# Recognition of nucleoside 2-deoxyribosyltransferase by a helical minibinder

Nucleoside 2-deoxyribosyltransferase is a bacterial enzyme that transfers deoxyribose between nucleobases.

Target sequence: MTHQRRPRIYLAGPEVFLPDARAIGVEKCRLATEAGFEGAFPLDAQLDLARLPPAEQARRISQANEGLMRSCDALIANLTPFRGVSMDSGTAFEVGFMQALGRPLAGYTNVTPDYAATLDGDRADLEIEDFGLAENLMIEVAIAASGCRVVRRAVAAGAELTDLAAFVECLADIARVLAKK

The site is largely helical. It combines a nonpolar patch (L31, A35, A165, V168, L171 and A172) with the acids E34 and E169 and several basic residues, including R30, R149, R153, R176 and K180.

Starting binder, 66 residues: MSFATLEAEYRAAIRRARDRDELFELFLAVRASAADPEERARKTRAFLRVYGRLVDEHGDFDGLLR

The predicted pose of the binder on its target:
Amino acid sequence: MTHQRRPRIYLAGPEVFLPDARAIGVEKCRLATEAGFEGAFPLDAQLDLARLPPAEQARRISQANEGLMRSCDALIANLTPFRGVSMDSGTAFEVGFMQALGRPLAGYTNVTPDYAATLDGDRADLEIEDFGLAENLMIEVAIAASGCRVVRRAVAAGAELTDLAAFVECLADIARVLAKK
Amino acid sequence: MSFATLEAEYRAAIRRARDRDELFELFLAVRASAADPEERARKTRAFLRVYGRLVDEHGDFDGLLR
């Protein structure tokens, strides 16, 4: 009996910084498995780097994550604002990396205001990008080019980084765009 | 149960959802109805496939609700 390899999805997002990162990663991967994929959740603790100097730790993590991304057929990004008004910068890099590889992208945010609305309080002499988008135009346009949309959901207070209902919608988006290839 | 039968049932159910919260509750109910992990995977794949096709037909989920 011949068995085709499951498409692998890179699971990008700020969840790796949360106290429950492992549990969240397990749940995302379980949902991905149920959807017919293999989830790849980039968790630093698996690298056993604690004895290395910090700069070397950073290099090893970067190399491991890039290798993992090259092995993935698609990416789903959690774009929920993290440590500021915008998405996690590491996640933004990963979106760009996978776009350059020509891999399908999906993304979600658990806050509903437009990006322009989150920039309130900036210096008066700064231009505010206002395209009606949830995030910076480079991220949104990259996801749209894959045939996906940024999924926005309002979630319970305190669950913004961890609620997975929008992630499930992204799994459906990836399944749809991969079926067309 | 055949894959085609599941998809027909899920298409009808998804079209009755009034918002994203009802859609997600439907997804959770689909998963909860499974007797074992293999059935859960089959139902999940069928549900997500139908959802994706409906979104594709209507442009996005908000188009589906209209």

The binder meets this surface mainly through its second and third helices. Each mutant is made from, and compared with, the best design so far, called the working design. All structures and effects on binding are computed, and none is measured.

## D21E and R45P

The thing to know about D21E with R45P is that it greatly weakens the predicted interaction. Binder D21 forms a salt bridge with target R153, and R45 lies against target A35 and G36, but the mutant cannot be placed reliably. Proline may disrupt the third helix, although its effect is not separated from that of D21E.

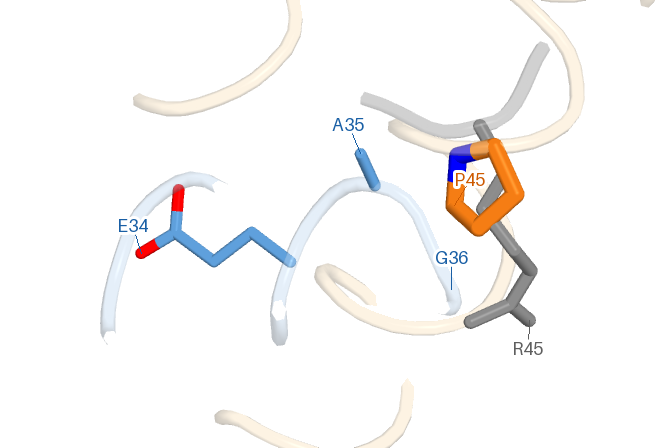
R45P beside target E34, A35 and G36, with the old side chain gray, the new one orange and target residues blue. In every panel, a dashed line is a polar contact in that particular model; the discussion ignores those that don't recur across predictions.

## R49S and F61A

The binder is altered by R49S and F61A, and its modelled grip is thereby tightened. Position 49, in the third helix, has no lasting target contact before or after. In the following loop, A61 just reaches target E169, where F61 had no steady partner. So faint a contact hardly explains the gain. Both replacements enter the working design.

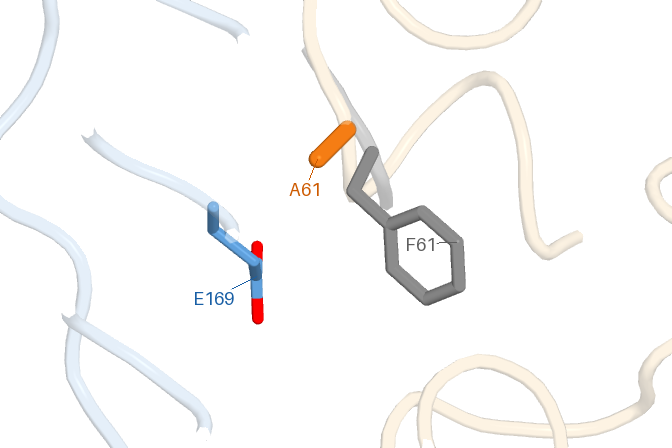
F61A with target E169.

## R45Y

Under R45Y, interaction is predicted to be disfavoured. Arginine rests on target A35 and G36, whereas tyrosine only grazes them and E34. Binder T44 and D60 lose packing contacts, and R20 trades a hydrogen bond with target R153 for one with R152. A rigid ring may follow this surface less well than a flexible chain.

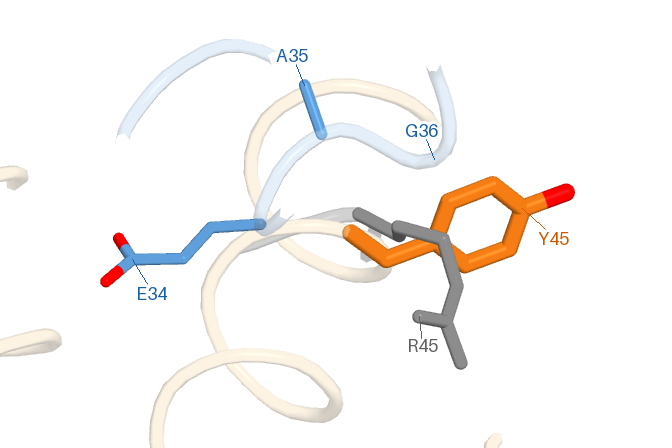
R45Y with target E34, A35 and G36.

## R20E

The R20E mutant is expected to bind far worse. From the second helix, R20 forms a salt bridge with target E169 and a backbone hydrogen bond with R153. With glutamate, no dependable binding mode emerges. The likely cause is that charge reversal sets one acid against another.

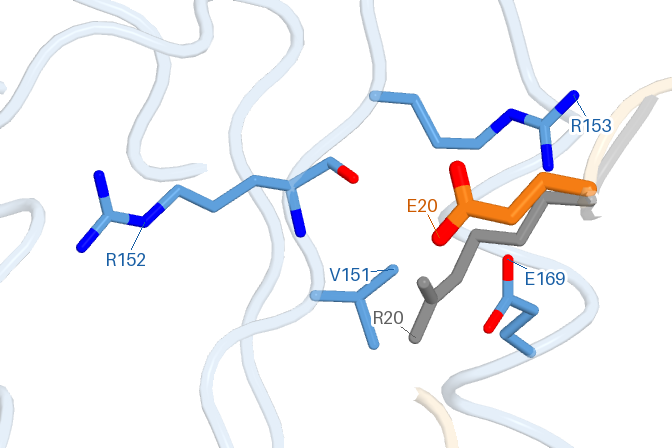
R20E laid onto the earlier pose, with target V151, R152, R153 and E169.

## R40N and D62Q

Prediction places R40N with D62Q far below the working design. In the third helix, N40 still touches target E34 but lacks arginine's salt bridge. In the loop, Q62 gives up a bridge to target R149, as does the nearby binder D60. Lost charge pairing is a plausible cause, though neither replacement is isolated.

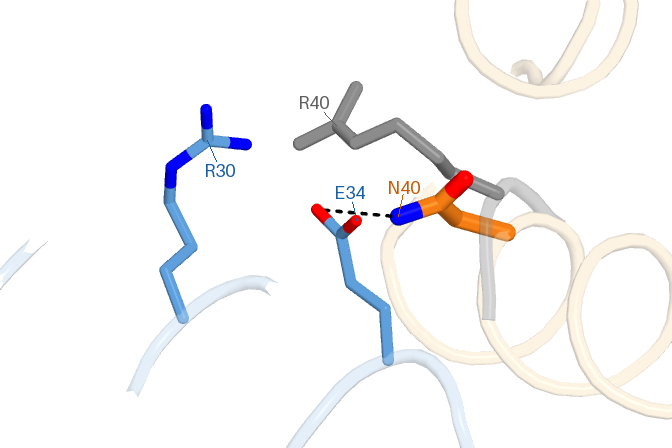
R40N with target R30 and E34.

## P37D and R42L

Once P37D and R42L are introduced, the design becomes a tighter binder in the model. Neither third-helix position steadily touches the target, before or after. Elsewhere, binder R20 gains a hydrogen bond to the backbone of target R152, while A41 and D60 slacken against target E34 and R149. These shifts leave the gain unexplained. Both replacements are carried forward.

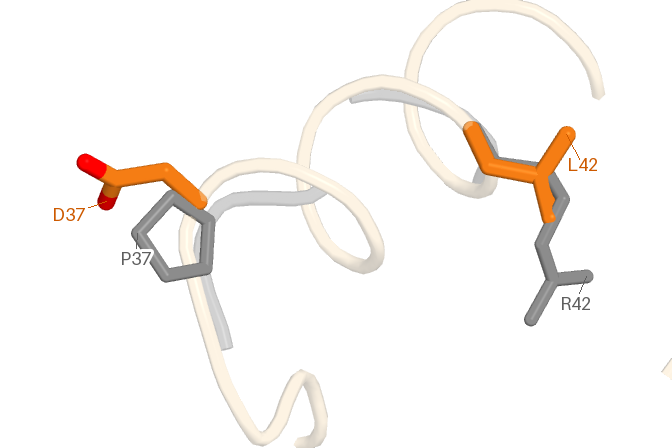
P37D and R42L, with no target residue near enough to draw.

## L48A

What matters about L48A is that it greatly weakens the computed interaction. From the third helix, leucine spans target A35 and A172, and the alanine mutant has no trustworthy placement. A methyl group is probably too short to fill the space over two such small residues.

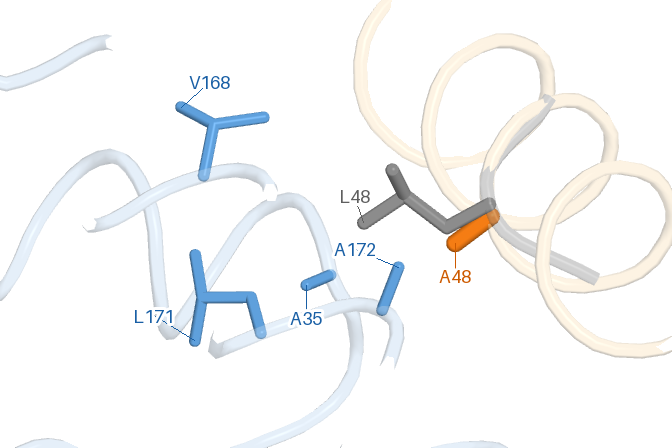
L48A laid onto the earlier pose, with target A35, V168, L171 and A172.

## D21Y and A41R

D21Y and A41R alter the binder, and its predicted grip is sharply loosened. D21 pairs with target R153, and A41, in the third helix, brushes target E34. The mutant's position is uncertain. Tyrosine removes a complementary charge and arginine may crowd the interface, so either could be responsible.

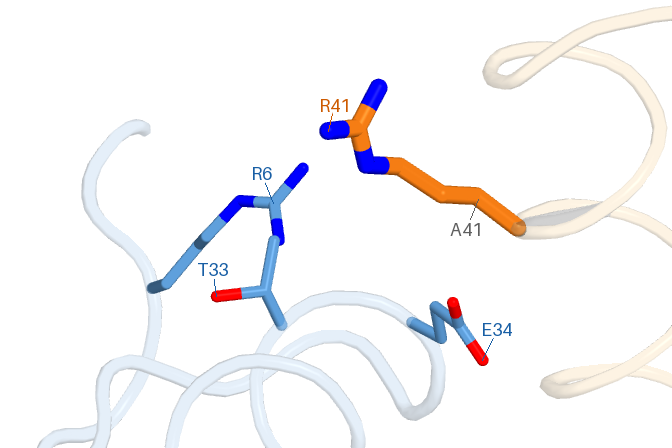
A41R laid onto the earlier pose, with target R6, T33 and E34.

## G63S

Under G63S, interaction is expected to be favoured. Neither residue at this loop position holds a target contact. Elsewhere, binder Y51 settles against target E169, and R31 approaches the like-charged target R30. Serine may act indirectly by restricting the loop, but the contacts do not establish this. G63S joins the working design.

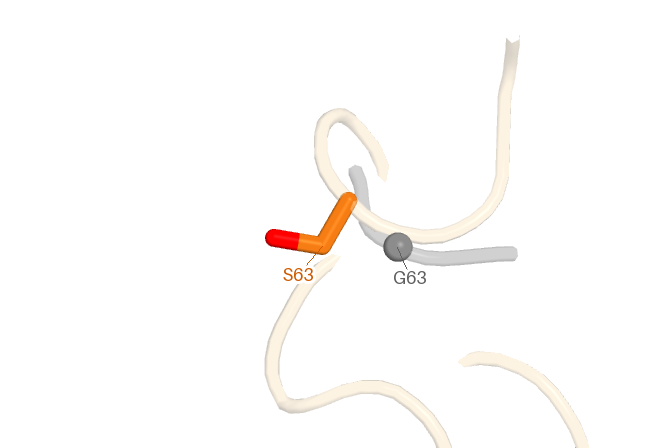
G63S, with no target residue near enough to draw.

## D56N

The D56N mutant binds worse, according to the model. In the third helix, D56 forms salt bridges with target R176 and K180. Asparagine still lies against R176 but makes neither bridge. Because the two side chains are nearly the same size, charge is the likely difference.

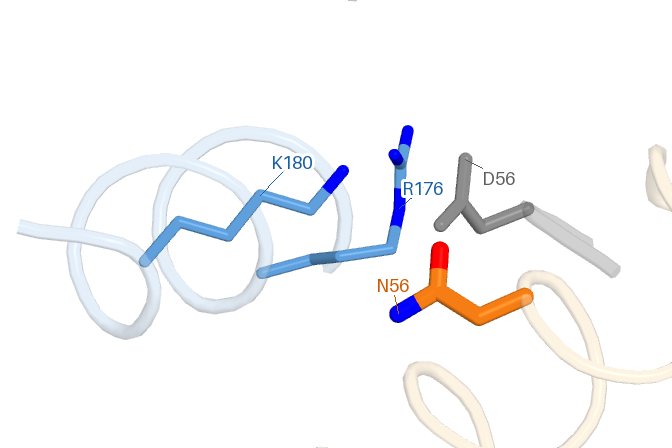
D56N with target R176 and K180.

## A41D and T44H

Computation places A41D with T44H far below the working design. Binder A41 skims target E34, and T44, a helical turn away, sits against E34 and A35. The mutant finds no convincing fit. Aspartate may repel E34 and histidine may be too bulky, but their effects cannot be separated.

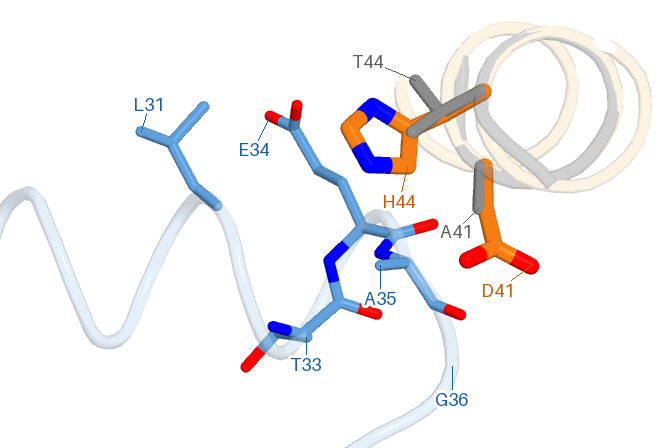
T44H and A41D laid onto the earlier pose, with target L31, T33, E34, A35 and G36.

## D60W

Once D60W is introduced, predicted binding becomes weaker. The loop aspartate lightly touches target R149, while tryptophan finds no steady partner. Even a loosely held acid may benefit from the nearby positive charge, and the large ring brings no contact in return.

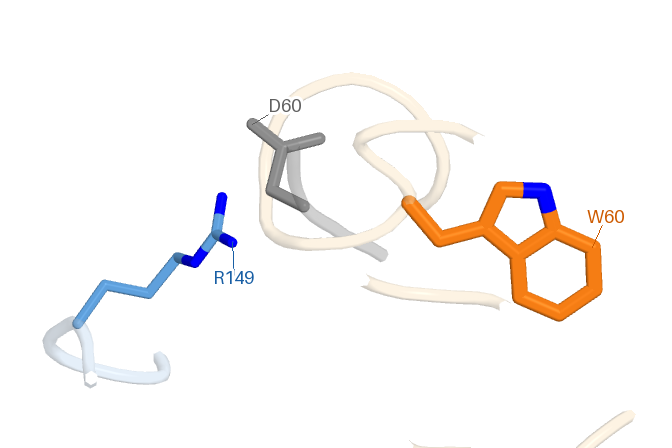
D60W with target R149.

## A41L

The point about A41L is that it weakens the modelled interaction. Alanine grazes target E34, and leucine also reaches R6 and T33 without seating firmly on any of them. Binder R20 and T44 lose their packing against target R153 and A35, respectively, which suggests that added bulk nudges the binder out of register.

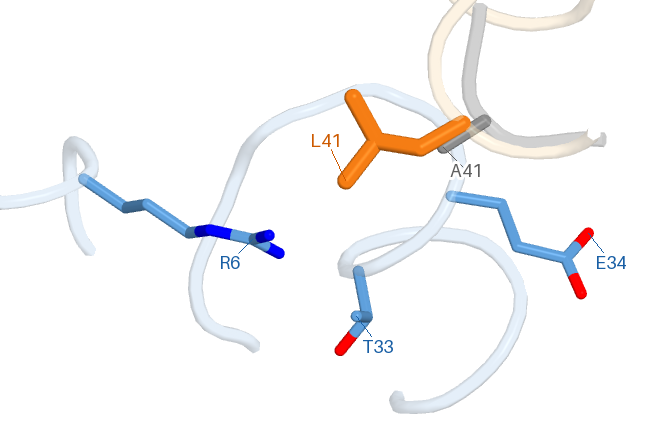
A41L with target R6, T33 and E34.

## R31N and G52E

The binder is altered by R31N and G52E, and its computed grip is greatly loosened. In the second helix, R31 lies against target L31 and pairs with E34. The mutant docks differently, with N31 against target A35. In the third helix, G52 only skims target A172 and R176, whereas E52 leans on R176 and pairs with K180. The new salt bridge evidently does not offset the other changes.

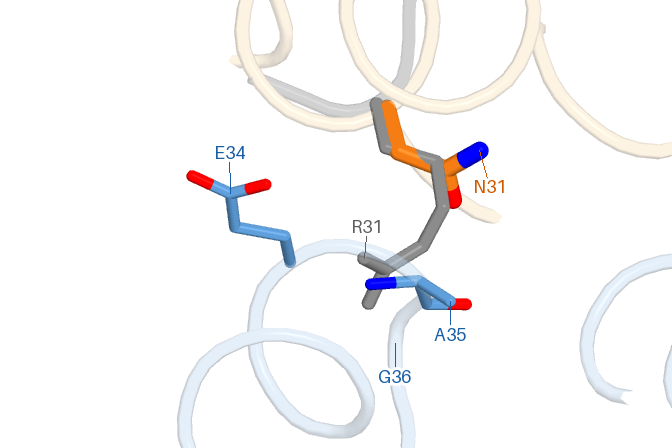
R31N with target E34, A35 and G36, the old binder laid onto the new pose.

## F24Y and R31L

Under F24Y with R31L, interaction is predicted to be strongly disfavoured. From the second helix, F24 covers target A165 and V168, while R31 pairs with target E34. No reliable complex is found for the mutant. Tyrosine brings a hydroxyl to a nonpolar patch and leucine cannot form a salt bridge, so either may contribute.

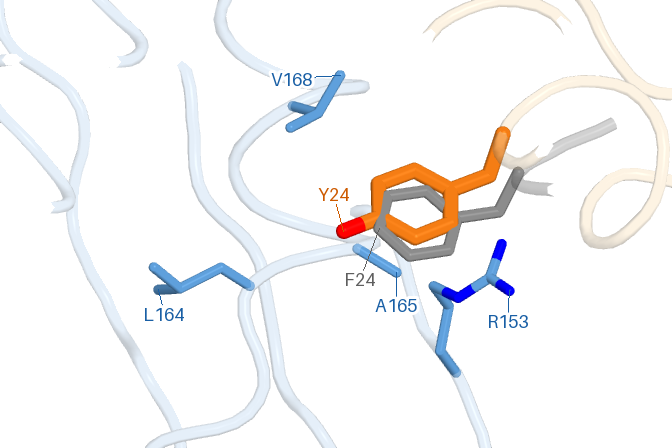
F24Y with target R153, L164, A165 and V168.

## R40N and R45K

The mutant with R40N and R45K is expected to bind far worse. Binder R40 now touches target E34 without a salt bridge, and N40 keeps that contact and adds a hydrogen bond. K45 covers target A35 and G36 as arginine does. The contacts do not account for the loss.

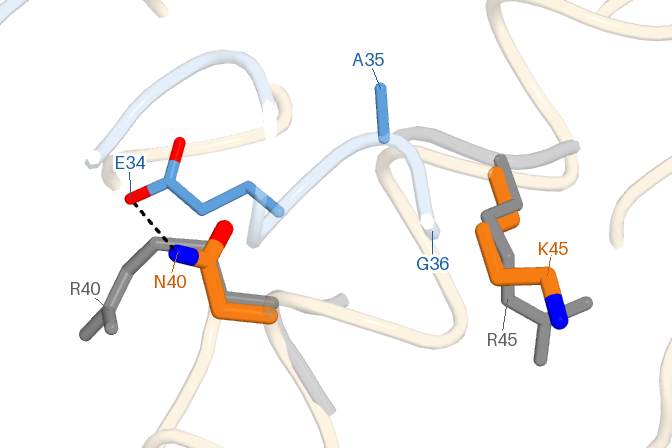
R45K and R40N with target E34, A35 and G36.

## R20H and R45K

Modelling places R20H with R45K far below the working design. Histidine exchanges the salt bridge to target E169 for a hydrogen bond, and the backbone hydrogen bond moves from target R152 to R153. K45 again keeps its contacts. Weaker charge pairing at position 20 is plausible, but lysine may share the cost.

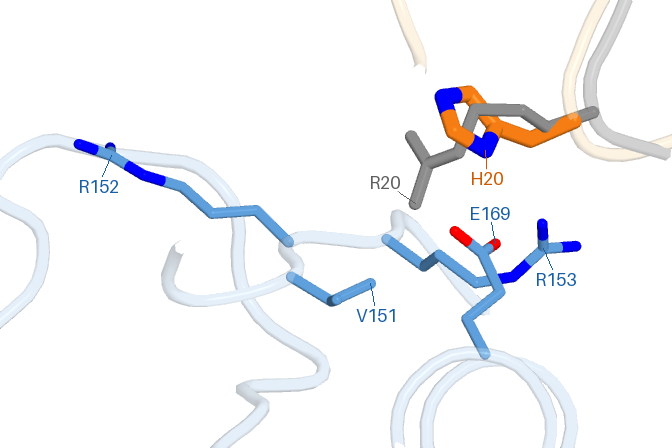
R20H with target V151, R152, R153 and E169.

## G52A and A61F

Once G52A and A61F are introduced, the design becomes a weaker binder in the prediction. A52 presses on target A172 and R176, which glycine only brushes, and the restored F61 loses alanine's faint contact with target E169. The added methyl may act as a wedge, or phenylalanine may suit the loop poorly.

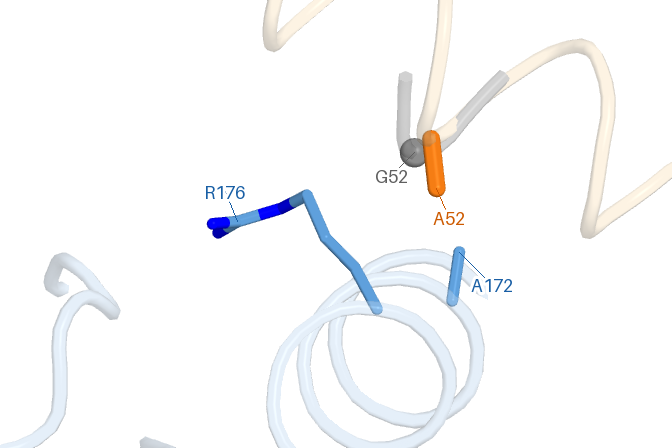
G52A with target A172 and R176.

## The resulting design

The best design is the one reached with G63S, which also carries P37D, R42L, R49S and F61A. It is predicted to bind far better than the start, with a confidently modelled interface, although none of these replacements makes a firm target contact.

Final sequence: MSFATLEAEYRAAIRRARDRDELFELFLAVRASAADDEERALKTRAFLSVYGRLVDEHGDADSLLR

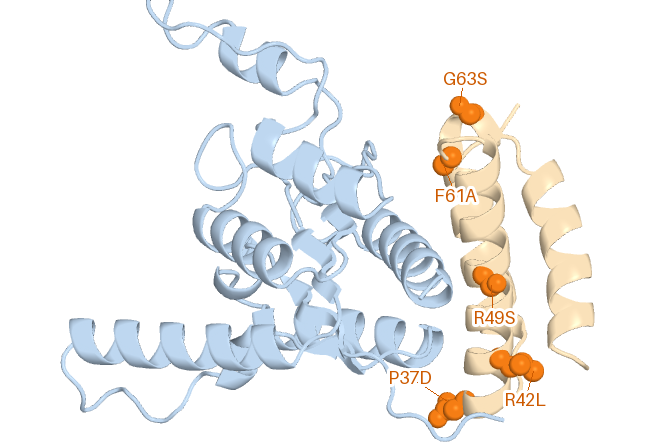
The final complex, with the target pale blue, the binder pale orange and side chains that differ from the start as orange spheres.

## What the target asks of a binder

The predictions favour a nonpolar centre supported by complementary charges. The clearest evidence, from single replacements, supports a substantial nonpolar side chain at binder position 48 over target A35 and A172, arginine at 20 facing target E169, and an acid at 56 facing target R176 and K180. Arginine is also preferred to tyrosine at 45, alanine to leucine at 41, and aspartate to tryptophan at 60.

Binder D21, F24, R31, R40, T44 and G52 appear worth keeping, though they are changed only in pairs. F27 and Y51 supply further aromatic contacts but are untested.

The predictions disfavour removing or reversing paired charges, shrinking L48, and adding bulk beside target E34 to G36. They favour preserving the contact face and seeking gains at peripheral positions in the third helix and the loop that follows it.